# Substitutions in an antibody Fv against a Spiroplasma ribonuclease P protein

The surface covered by the binder ran across strands and neighbouring helices of the ribonuclease P protein component from an unclassified Spiroplasma. It comprised a hydrophobic patch, a polar rim of asparagine and glutamine, and a basic flank rich in arginine and lysine. All structures and binding outcomes here were predicted by computation, and none was measured in an assay.

Target sequence: MQKKFRLKKNYDFQRIINGKQKIHNNSFVIYYANNSLDHCRFGISVSKKNANAVNRNRIRRQIRSMLQKVWCLKNNNKDIIILVRAPYLKKEYSKNQNLLDILLKKIIK

Starting Fv: VH: EVQLVESGGGLVQPGRSLKLSCLASGSNFKELTMKWIRQAPGKGLEWVASIYDDGSETYYADTVKGRFTISRDNARNTLYLQMTSLRSEDTALYYCAALRFSEDDPLSSFWGPGTVVTVSS VL: EIVLTQSPTTMAASPGEKVTLNCLASSSINFHTWYQQKSGASPKLWIYGASPLASGVPNRFSGSGSGTSYSLAISSMEAEDVATYYCLHLSAGARYTFGAGTKLELK

The two are predicted to dock like this:
């Protein structure tokens, strides 16, 4: 189920952000940590400072679409939080997809 | 959103006990990691204790470990701080606080107005 | 374990002046935060994750830094910016470390 790949609990977000594993590029900041599952989970956050509600929902849908190829991988056990940076808004979907893929390849093997 | 109101502060003598409460209004208290943070008069902020959303783990500053106990009652939307063996250096305004991570606001912060604890002879 | 050292302890600035507040960590930290506290009020989250501004924070504020060195800047001081600013480290296990604060006053 798509929902089993989503981070939901605030405790999980705080645990991951308070950890020491973080990478970034121009469009994204990614925090990650190991989990005790047989799959990855993803949280996506888009700040109200960057976009209105309609655009924030659109951006989250775009990122979920970018993630489709990775969230079913059984041999990965990472919890991953994706924070969207302001420069994301000024790039085409395909450019942002490449930027995300570069970071995820460093985390998910 | 979440509103937090502390109570139970007062004037107590050294060595005595006091229990603080923090009542949350809002539907998501049971989802939050909660904290007590204190501020001595004219001084900076000091973290005191934290508790996970389900109460499964608690954490304490070294200055209060063994004397203070943080707990929560999610059915009553209430956070507690049981303080024992109080010392003059525990005199402070005690805040109840939480951080929330969400899809719409990566980090938001909720603080009560605080309750004053004075430990004096 | 981690100590946050804020400098200066106190600073005064005239309206329109540029202000920079510093926070130095004793070792590398992952998630750095700034709080603003006005006299008689509860602290407010101001800057999180080194640079993003919290909701309601004016764009004249900015945050920067990584590793052990972090700063908060105001491009043009305003009277409403008078406050004490605390840096905060959020560590694993929901432990929190505050700096001692920088008191920003109007000159």
């Amino acid at each position: 189920m798509q929902k089993k790949f989503r981070l939901k609990k605030n405790y999980d977000f705080q645990r991951i952000i308070n950890g020491k594993q973080k990478i970034h590029n121009n469009s994204f900041v990614i925090y990650y940590a190991n989990n005790s599952l047989d799959h990855c989970r993803f949280g996506i956050s888009v700040s109200k400072k960057n976009a209105n509600a309609v655009n924030r929902n659109r951006i989250r849908r775009q990122i979920r679409s970018m993630l489709q190829k990775v969230w079913c991988l059984k041999n990965n056990n990472k919890d991953i939080i994706i924070l969207v940076r302001a420069p994301y808004l000024k790039k085409e979907y395909s450019k942002n997809q490449n930027l995300l893929d570069i970071l995820l390849k460093k985390i998910i093997k | 959103e979440v509103q937090l109101v502390e109570s139970g502060g007062g004037l107590v003598q050294p060595g005595r006990s006091l229990k603080l409460s923090c009542l949350a209004s809002g539907s998501n208290f049971k989802e939050l990691t909660m904290k007590w943070i204190r501020q001595a008069p004219g001084k900076g902020l000091e973290w005191v204790a934290s508790i996970y959303d389900d109460g499964s783990e608690t954490y304490y500053a070294d200055t209060v470990k063994g004397r203070f106990t943080i707990s929560r009652d999610n059915a009553r939307n209430t956070l507690y701080l049981q303080m024992t063996s109080l010392r003059s250096e525990d005199t402070a305004l005690y805040y109840c606080a939480a951080l929330r991570f969400s899809e719409d606001d990566p980090l938001s912060s909720f603080w009560g107005p605080g309750t004053v604890v004075t430990v004096s002879s | 374990e981690i100590v946050l050292t804020q400098s200066p302890t106190t600073m005064a600035a005239s309206p329109g002046e540029k202000v920079t507040l510093n926070c130095l960590a004793s070792s590398s930290i992952n998630f750095h935060t700034w709080y603003q506290q006005k006299s008689g009020a509860s602290p407010k989250l101001w800057i999180y994750g080194a640079s993003p501004l919290a909701s309601g924070v004016p764009n004249r504020f900015s945050g920067s830094g990584s590793g052990t060195s972090y700063s908060l800047a105001i491009s043009s001081m305003e009277a409403e910016d008078v406050a004490t600013y605390y840096c905060l480290h959020l560590s694993a296990g929901a432990r929190y470390t505050f700096g001692a604060g920088t008191k920003l006053e109007l000159k």

Binder residues carry H: or L: for the heavy or light chain, and target residues have no prefix. Numbering is sequential along each chain and follows no antibody scheme. Each candidate was made from, and compared with, the best design so far, called the parent.

In the starting model, CDR-H3 placed H:F101 on the hydrophobic patch of F13, I17, I81 and L83, and set H:E103 and H:D104 against the basic flank. CDR-L1 lay near I17, K20 and Y31, while CDR-L2 and the adjoining framework reached K49.

## 1. H:E103I

H:E103 in CDR-H3 formed salt bridges with R60 and R64, rested against R60, and hydrogen-bonded through its backbone to V46 and R60. Given H:E103I, the binder was predicted to bind the target worse.

No reliable pose emerged, and the parent was kept. Isoleucine cannot pair with arginine, so the loss of complementary charge was the likely cause.

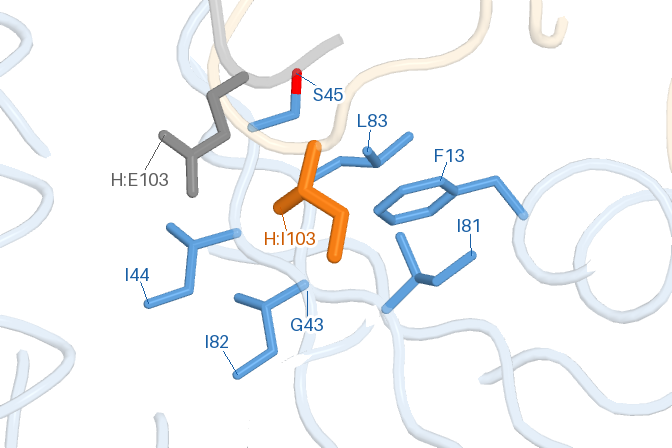
H:E103I laid onto the parent's pose near F13, I44, S45 and L83, with the old side chain gray, the new one orange and target residues blue. Only one of the repeated predictions is pictured each time, with dashes for its possible hydrogen bonds; some don't hold up in repeat predictions, and the text doesn't count them.

## 2. H:T33K+L:Y48N

H:T33 in CDR-H1 hydrogen-bonded to Q14, and the framework residue L:Y48 grazed S47. The H:T33K+L:Y48N variant showed reduced predicted binding.

It could not be placed with confidence and was dropped. A long cation may have suited the Q14 contact poorly, or losing the tyrosine ring may have loosened the nearby loops. The pair did not separate these effects.

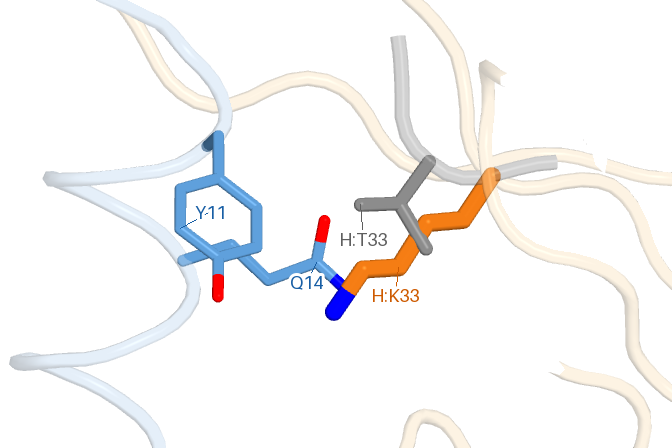
H:T33K with target residues Y11 and Q14.

## 3. L:A92G

L:A92 in CDR-L3 made only marginal contact with N18. According to the prediction, L:A92G made the binder worse at holding the target.

The bound geometry was uncertain, and so faint a contact hardly explained the loss. Glycine may have made the loop too flexible at this point. Alanine stayed.

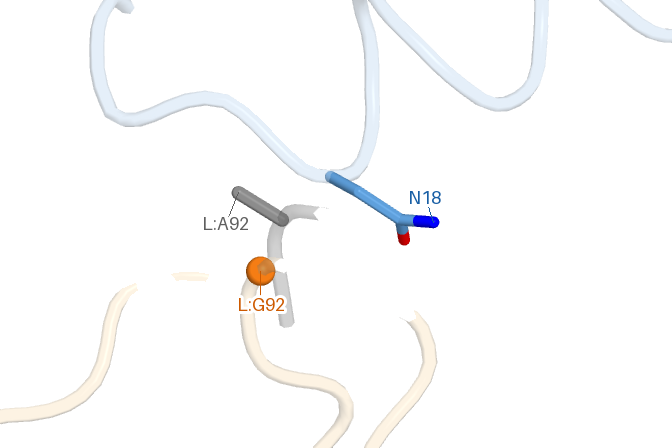
L:A92G with target residue N18.

## 4. L:L90A

L:L90, also in CDR-L3, just brushed N18. When L:L90A was introduced into the parent, computed binding declined.

There was no dependable pose to inspect. The bulk of leucine may have supported the loop in a way that a methyl group could not. The substitution was discarded.

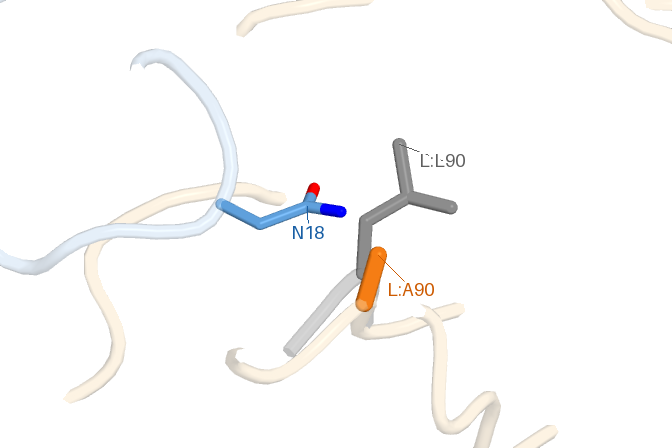
L:L90A laid onto the parent's pose beside target residue N18.

## 5. H:E103I+H:D104E

While H:E103 paired with R60 and R64, its neighbour H:D104 formed salt bridges with R56 and R60 and a backbone-to-backbone hydrogen bond with K48. For H:E103I+H:D104E, predicted binding deteriorated relative to the parent.

The complex was not modelled confidently, and neither change was kept. H:E103I had already been unfavourable alone and could account for the result. A longer acid next door did not rescue it, though the effect of H:D104E by itself remained unknown.

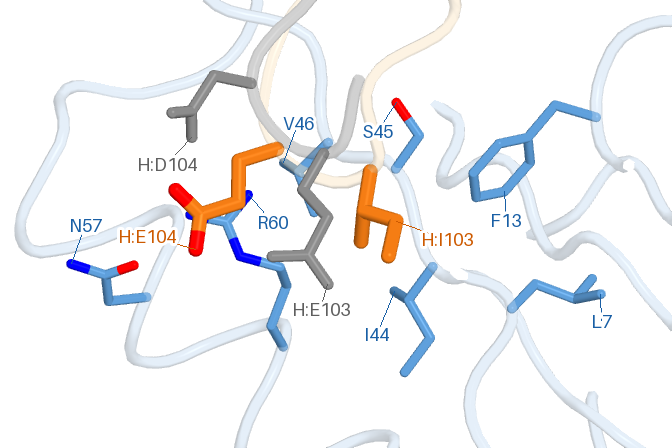
H:E103I+H:D104E laid onto the parent's pose near target residues S45, V46, N57 and R60.

## 6. L:N30E+L:S55D

L:N30 in CDR-L1 hydrogen-bonded to the backbones of I17 and G19 and lay against K20 and K22, while L:S55 in CDR-L2 skimmed K48. There was reason to expect that L:N30E+L:S55D made binding weaker.

The candidate had no trustworthy pose and was set aside. Acids near lysines might seem complementary, but glutamate lacks the amide with which asparagine donates hydrogen bonds to backbone carbonyls. That was one plausible cost, although either substitution could have been responsible.

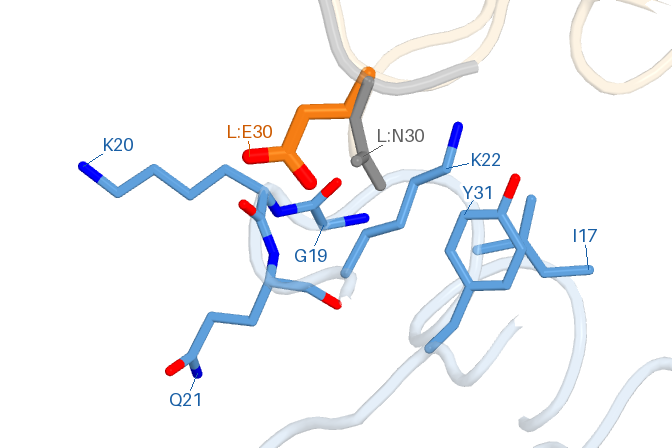
L:N30E with target residues I17, G19, K20, K22 and Y31.

## 7. H:Y52F

H:Y52 in CDR-H2 rested against Y11. With H:Y52F, the binder was expected to bind the target worse.

Its placement was uncertain, and tyrosine was retained. Only the hydroxyl had been removed, which suggested a polar role for that group, but the parent's contacts showed no hydrogen bond from it to the target.

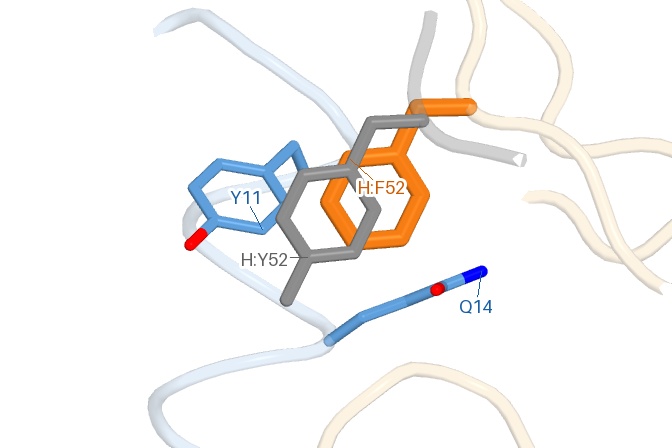
H:Y52F with target residues Y11 and Q14.

## 8. H:T33R

H:T33, the hydrogen-bond partner of Q14, was this time changed alone. The H:T33R variant showed reduced binding in the calculation.

No convincing pose was found, and the starting design remained the parent. As with lysine in candidate 2, a long positive side chain probably fitted poorly where a short, neutral one had met the rim of this basic protein.

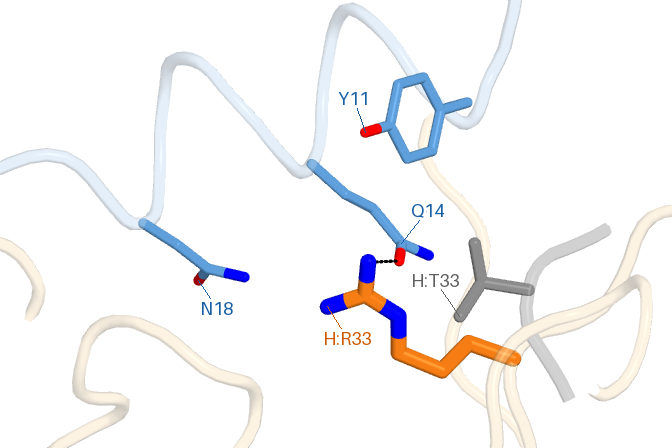
H:T33R with target residues Y11, Q14 and N18.

## 9. L:L90F

L:L90, at the edge of contact with N18, was exchanged for an aromatic residue. According to the prediction, L:L90F made the binder better at holding the target.

L:F90 still only brushed N18, but elsewhere H:D53 gained a salt bridge with K9 and H:D104 settled against K48. Together with the loss on changing to alanine, this suggested that bulk here helped indirectly, perhaps by bracing the loops. This candidate became the parent.

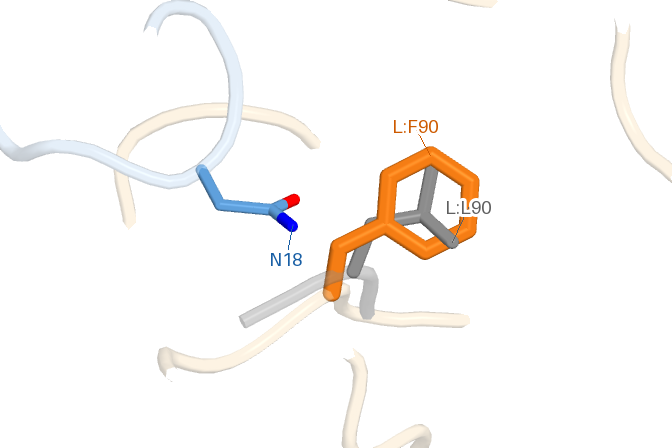
L:L90F with target residue N18.

## 10. L:P52F+L:S91G

L:P52 in CDR-L2 had no persistent target contact, and L:S91 in CDR-L3 only grazed N18 in this parent. When L:P52F+L:S91G was introduced, predicted binding improved greatly.

L:F52 lay against V29, L83 and R85, and the backbone of L:G91 hydrogen-bonded to N18. H:P106 reached L83, and hydrogen bonds appeared from H:T33 to N10 and from L:Y96 to Q14. The salt bridges of H:D53 with K9 and H:E103 with R60 were lost, as was the packing of H:D104 against K48.

The new ring probably covered more nonpolar strand surface, while glycine may have let its backbone approach N18. Neither was tested alone, and both were carried forward.

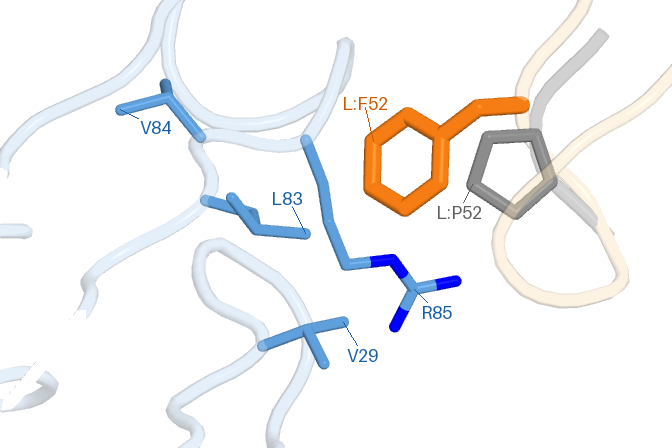
L:P52F with target residues V29, L83, V84 and R85.

## 11. H:P106F

H:P106 in CDR-H3 sat against S45, S47 and L83. For H:P106F, computed binding improved relative to the parent.

H:F106 contacted F13, I17, S45, I81 and L83 and made a backbone hydrogen bond to S45. H:E103 regained its salt bridge with R60, H:D104 again met K48, and L:N30 closed against G19. The larger ring apparently reached parts of the hydrophobic patch that proline could not. The substitution joined the parent.

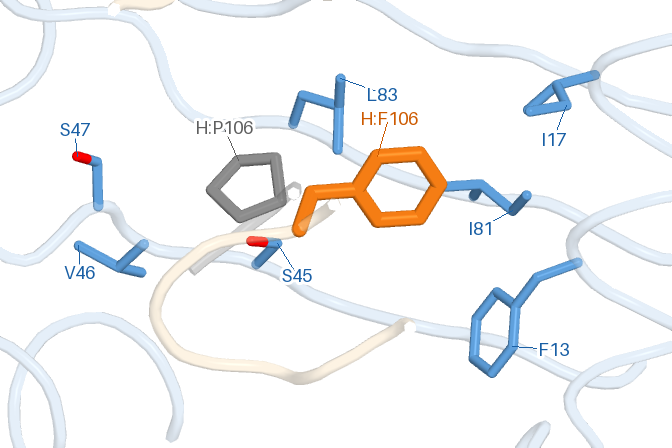
H:P106F with target residues F13, I17, S45, I81 and L83.

## 12. L:N30F+L:A94V

L:N30 hydrogen-bonded to the I17 and G19 backbones and lay against G19, K20 and Y31, while L:A94 in CDR-L3 scarcely reached N18. There was reason to expect that L:N30F+L:A94V made binding much weaker.

L:F30 contacted K20, Q21, K22 and Y31 without those hydrogen bonds, and L:V94 remained marginal. H:F101 and L:F90 both lost their packing against I17, and L:G91 lost its bond to N18. As in candidate 6, removing the amide was a plausible cause, although a second substitution again clouded the reading. The pair was dropped.

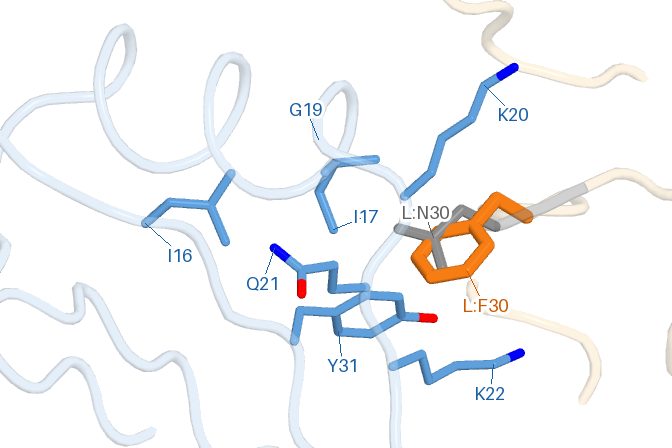
L:N30F with target residues I17, G19, K20, Q21, K22 and Y31.

## 13. L:H32L

L:H32 in CDR-L1 made no lasting contact with the target. Given L:H32L, the binder was predicted to bind about as well as before.

Leucine made no lasting contact either. L:N30 lost its bond to I17 and its packing against G19 and Y31, but gained a backbone hydrogen bond to Y31, and H:E31 gained one to N10. These shifts may have cancelled out. The parent was unchanged.

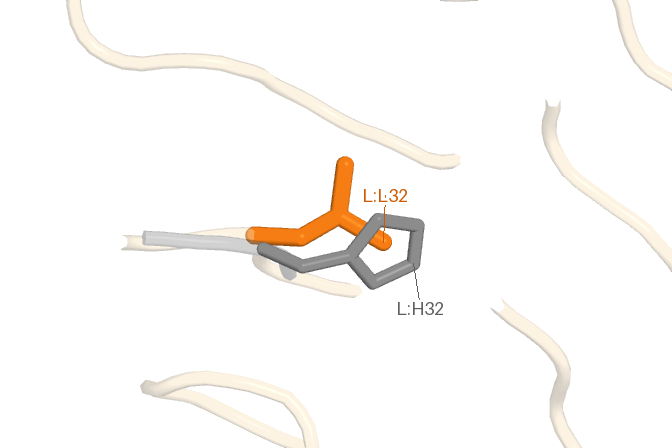
L:H32L, with no target residue close enough to be drawn.

## 14. L:A92P

L:A92 still touched N18 only lightly. The L:A92P variant showed essentially unchanged predicted binding.

Proline kept the same slight contact and was not adopted. Set beside the glycine result, this suggested that the position tolerated a restricted backbone better than a freer one.

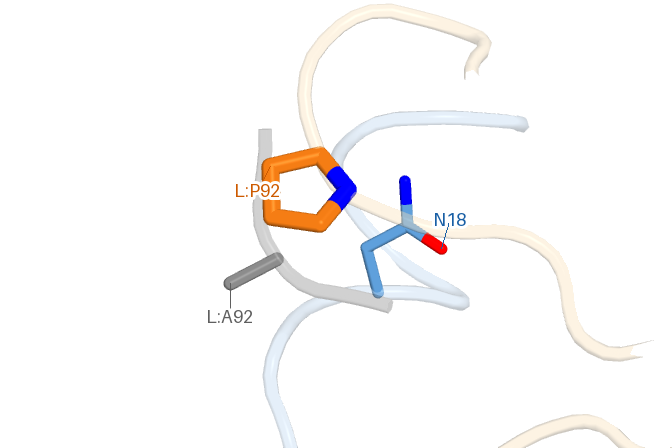
L:A92P with target residue N18.

## 15. H:D53G+H:S109T

H:D53 in CDR-H2 lay against Y11, and H:S109 in CDR-H3 had no stable target contact. According to the prediction, H:D53G+H:S109T made the binder better at holding the target.

Neither new residue engaged the target steadily. H:E31 gained a backbone hydrogen bond to N10, while H:F106 lost its own to S45. The contacts did not explain the gain, which may have come from altered loop shape at either site. Both substitutions were carried forward.

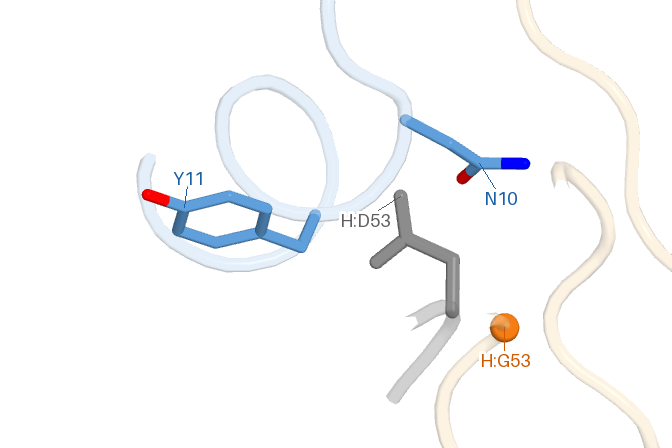
H:D53G with target residues N10 and Y11.

## 16. H:F101T

In this parent, H:F101 lay along N10, F13, Q14 and I17. When H:F101T was introduced, modelled binding declined.

H:T101 hydrogen-bonded to N10 through both backbone and side chain but packed only against F13. L:N30 gained a backbone hydrogen bond to K22, and L:G91 lost its bond to N18. The added polar contacts apparently could not replace the ring's broad coverage of the helix, and phenylalanine stayed.

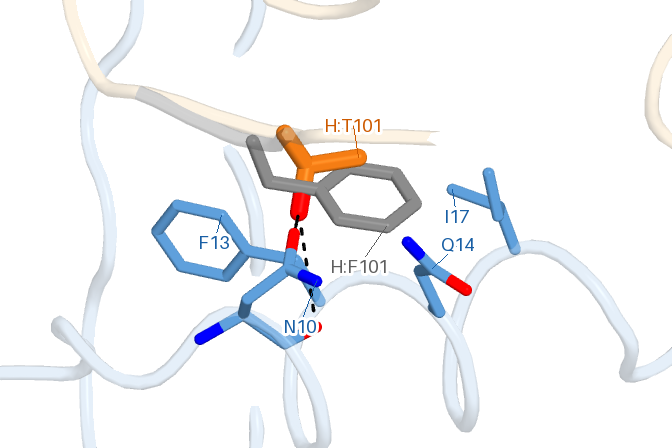
H:F101T with target residues N10, F13, Q14 and I17.

## 17. L:Y48R+L:G91Q

L:Y48 skimmed S47, and the backbone of L:G91 hydrogen-bonded to N18. For L:Y48R+L:G91Q, predicted binding deteriorated sharply relative to the parent.

L:R48 remained peripheral, and L:Q91 merely brushed N18. H:E103 lost its salt bridge with R60, H:D104 its packing against K48, and H:F106 its packing against F13. New hydrogen bonds linked H:T33 to Q14, H:F101 to N10 and H:E103 to I44.

Arginine may have disturbed CDR-H3 near the basic flank, and glutamine may have crowded the approach to N18. Their contributions could not be separated, and neither was kept.

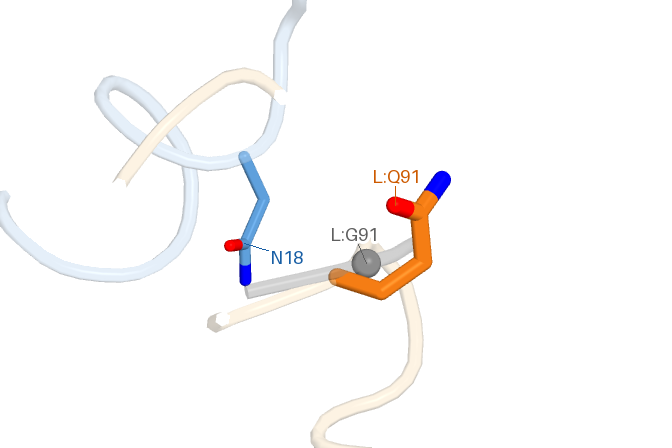
L:G91Q with target residue N18.

## 18. H:L32D

H:L32 in CDR-H1 made glancing contact with N10. There was reason to expect that H:L32D made binding neither appreciably stronger nor weaker.

H:D32 had no consistent target contact. H:T33 gained a hydrogen bond to Q14 as H:E31 lost its bond to N10, possibly an even exchange. The parent was retained.

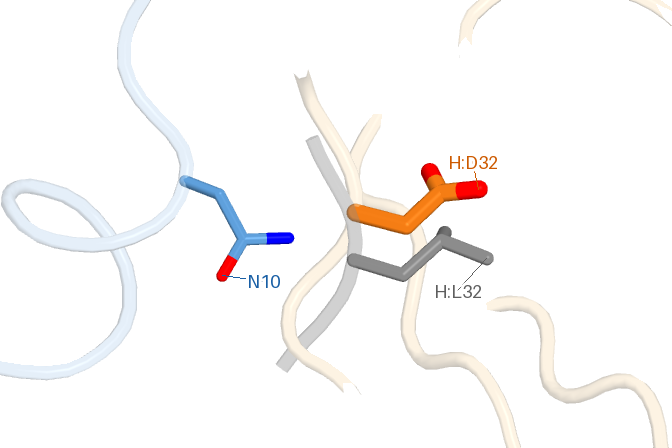
H:L32D with target residue N10.

## The resulting design

Candidate 15 was the best overall, and was predicted to bind far better than the starting Fv, with a confidently modelled interface. It carried H:D53G+H:P106F+H:S109T+L:P52F+L:L90F+L:S91G.

Final Fv: VH: EVQLVESGGGLVQPGRSLKLSCLASGSNFKELTMKWIRQAPGKGLEWVASIYGDGSETYYADTVKGRFTISRDNARNTLYLQMTSLRSEDTALYYCAALRFSEDDFLSTFWGPGTVVTVSS VL: EIVLTQSPTTMAASPGEKVTLNCLASSSINFHTWYQQKSGASPKLWIYGASFLASGVPNRFSGSGSGTSYSLAISSMEAEDVATYYCLHFGAGARYTFGAGTKLELK

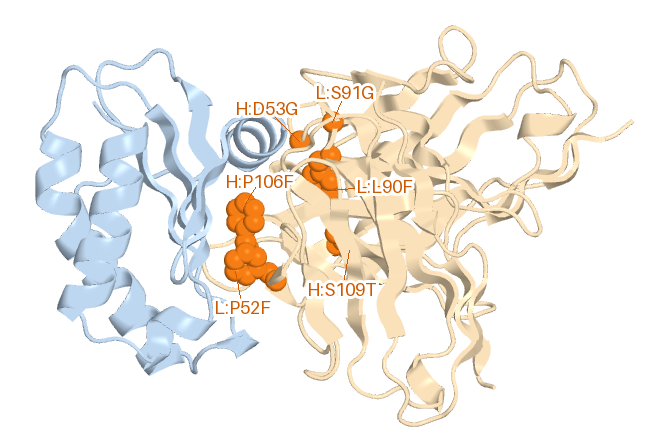
The whole final complex, with the target pale blue, the binder pale orange and side chains that differ from the start as orange spheres.

## What the target wanted from a binder

The predictions favoured aromatic coverage of the hydrophobic patch and its edges. Single substitutions supported phenylalanine at H:106, over F13, I17, I81 and L83, at H:101, along the adjoining helix, and at L:90, which ended against Q14 and I17. L:F52 extended the coverage to V29 and R85, although it shared its large gain with L:G91.

Around that core, they favoured acids at H:103 and H:104 facing R56, R60 and R64, and tyrosine at H:52 against Y11. On the evidence of paired substitutions only, they also favoured an amide at L:30 for the I17 and G19 backbones, and glycine at L:91 beside N18.

They argued against shrinking H:101 or L:90, replacing the H:103 acid with a hydrophobe, putting a long cation at H:33, or placing glycine at L:92. Both pairs that replaced L:Y48 also fared worse. Overall, predicted binding benefited from rings added over nonpolar surface while the polar partners of the rim and the basic flank were preserved.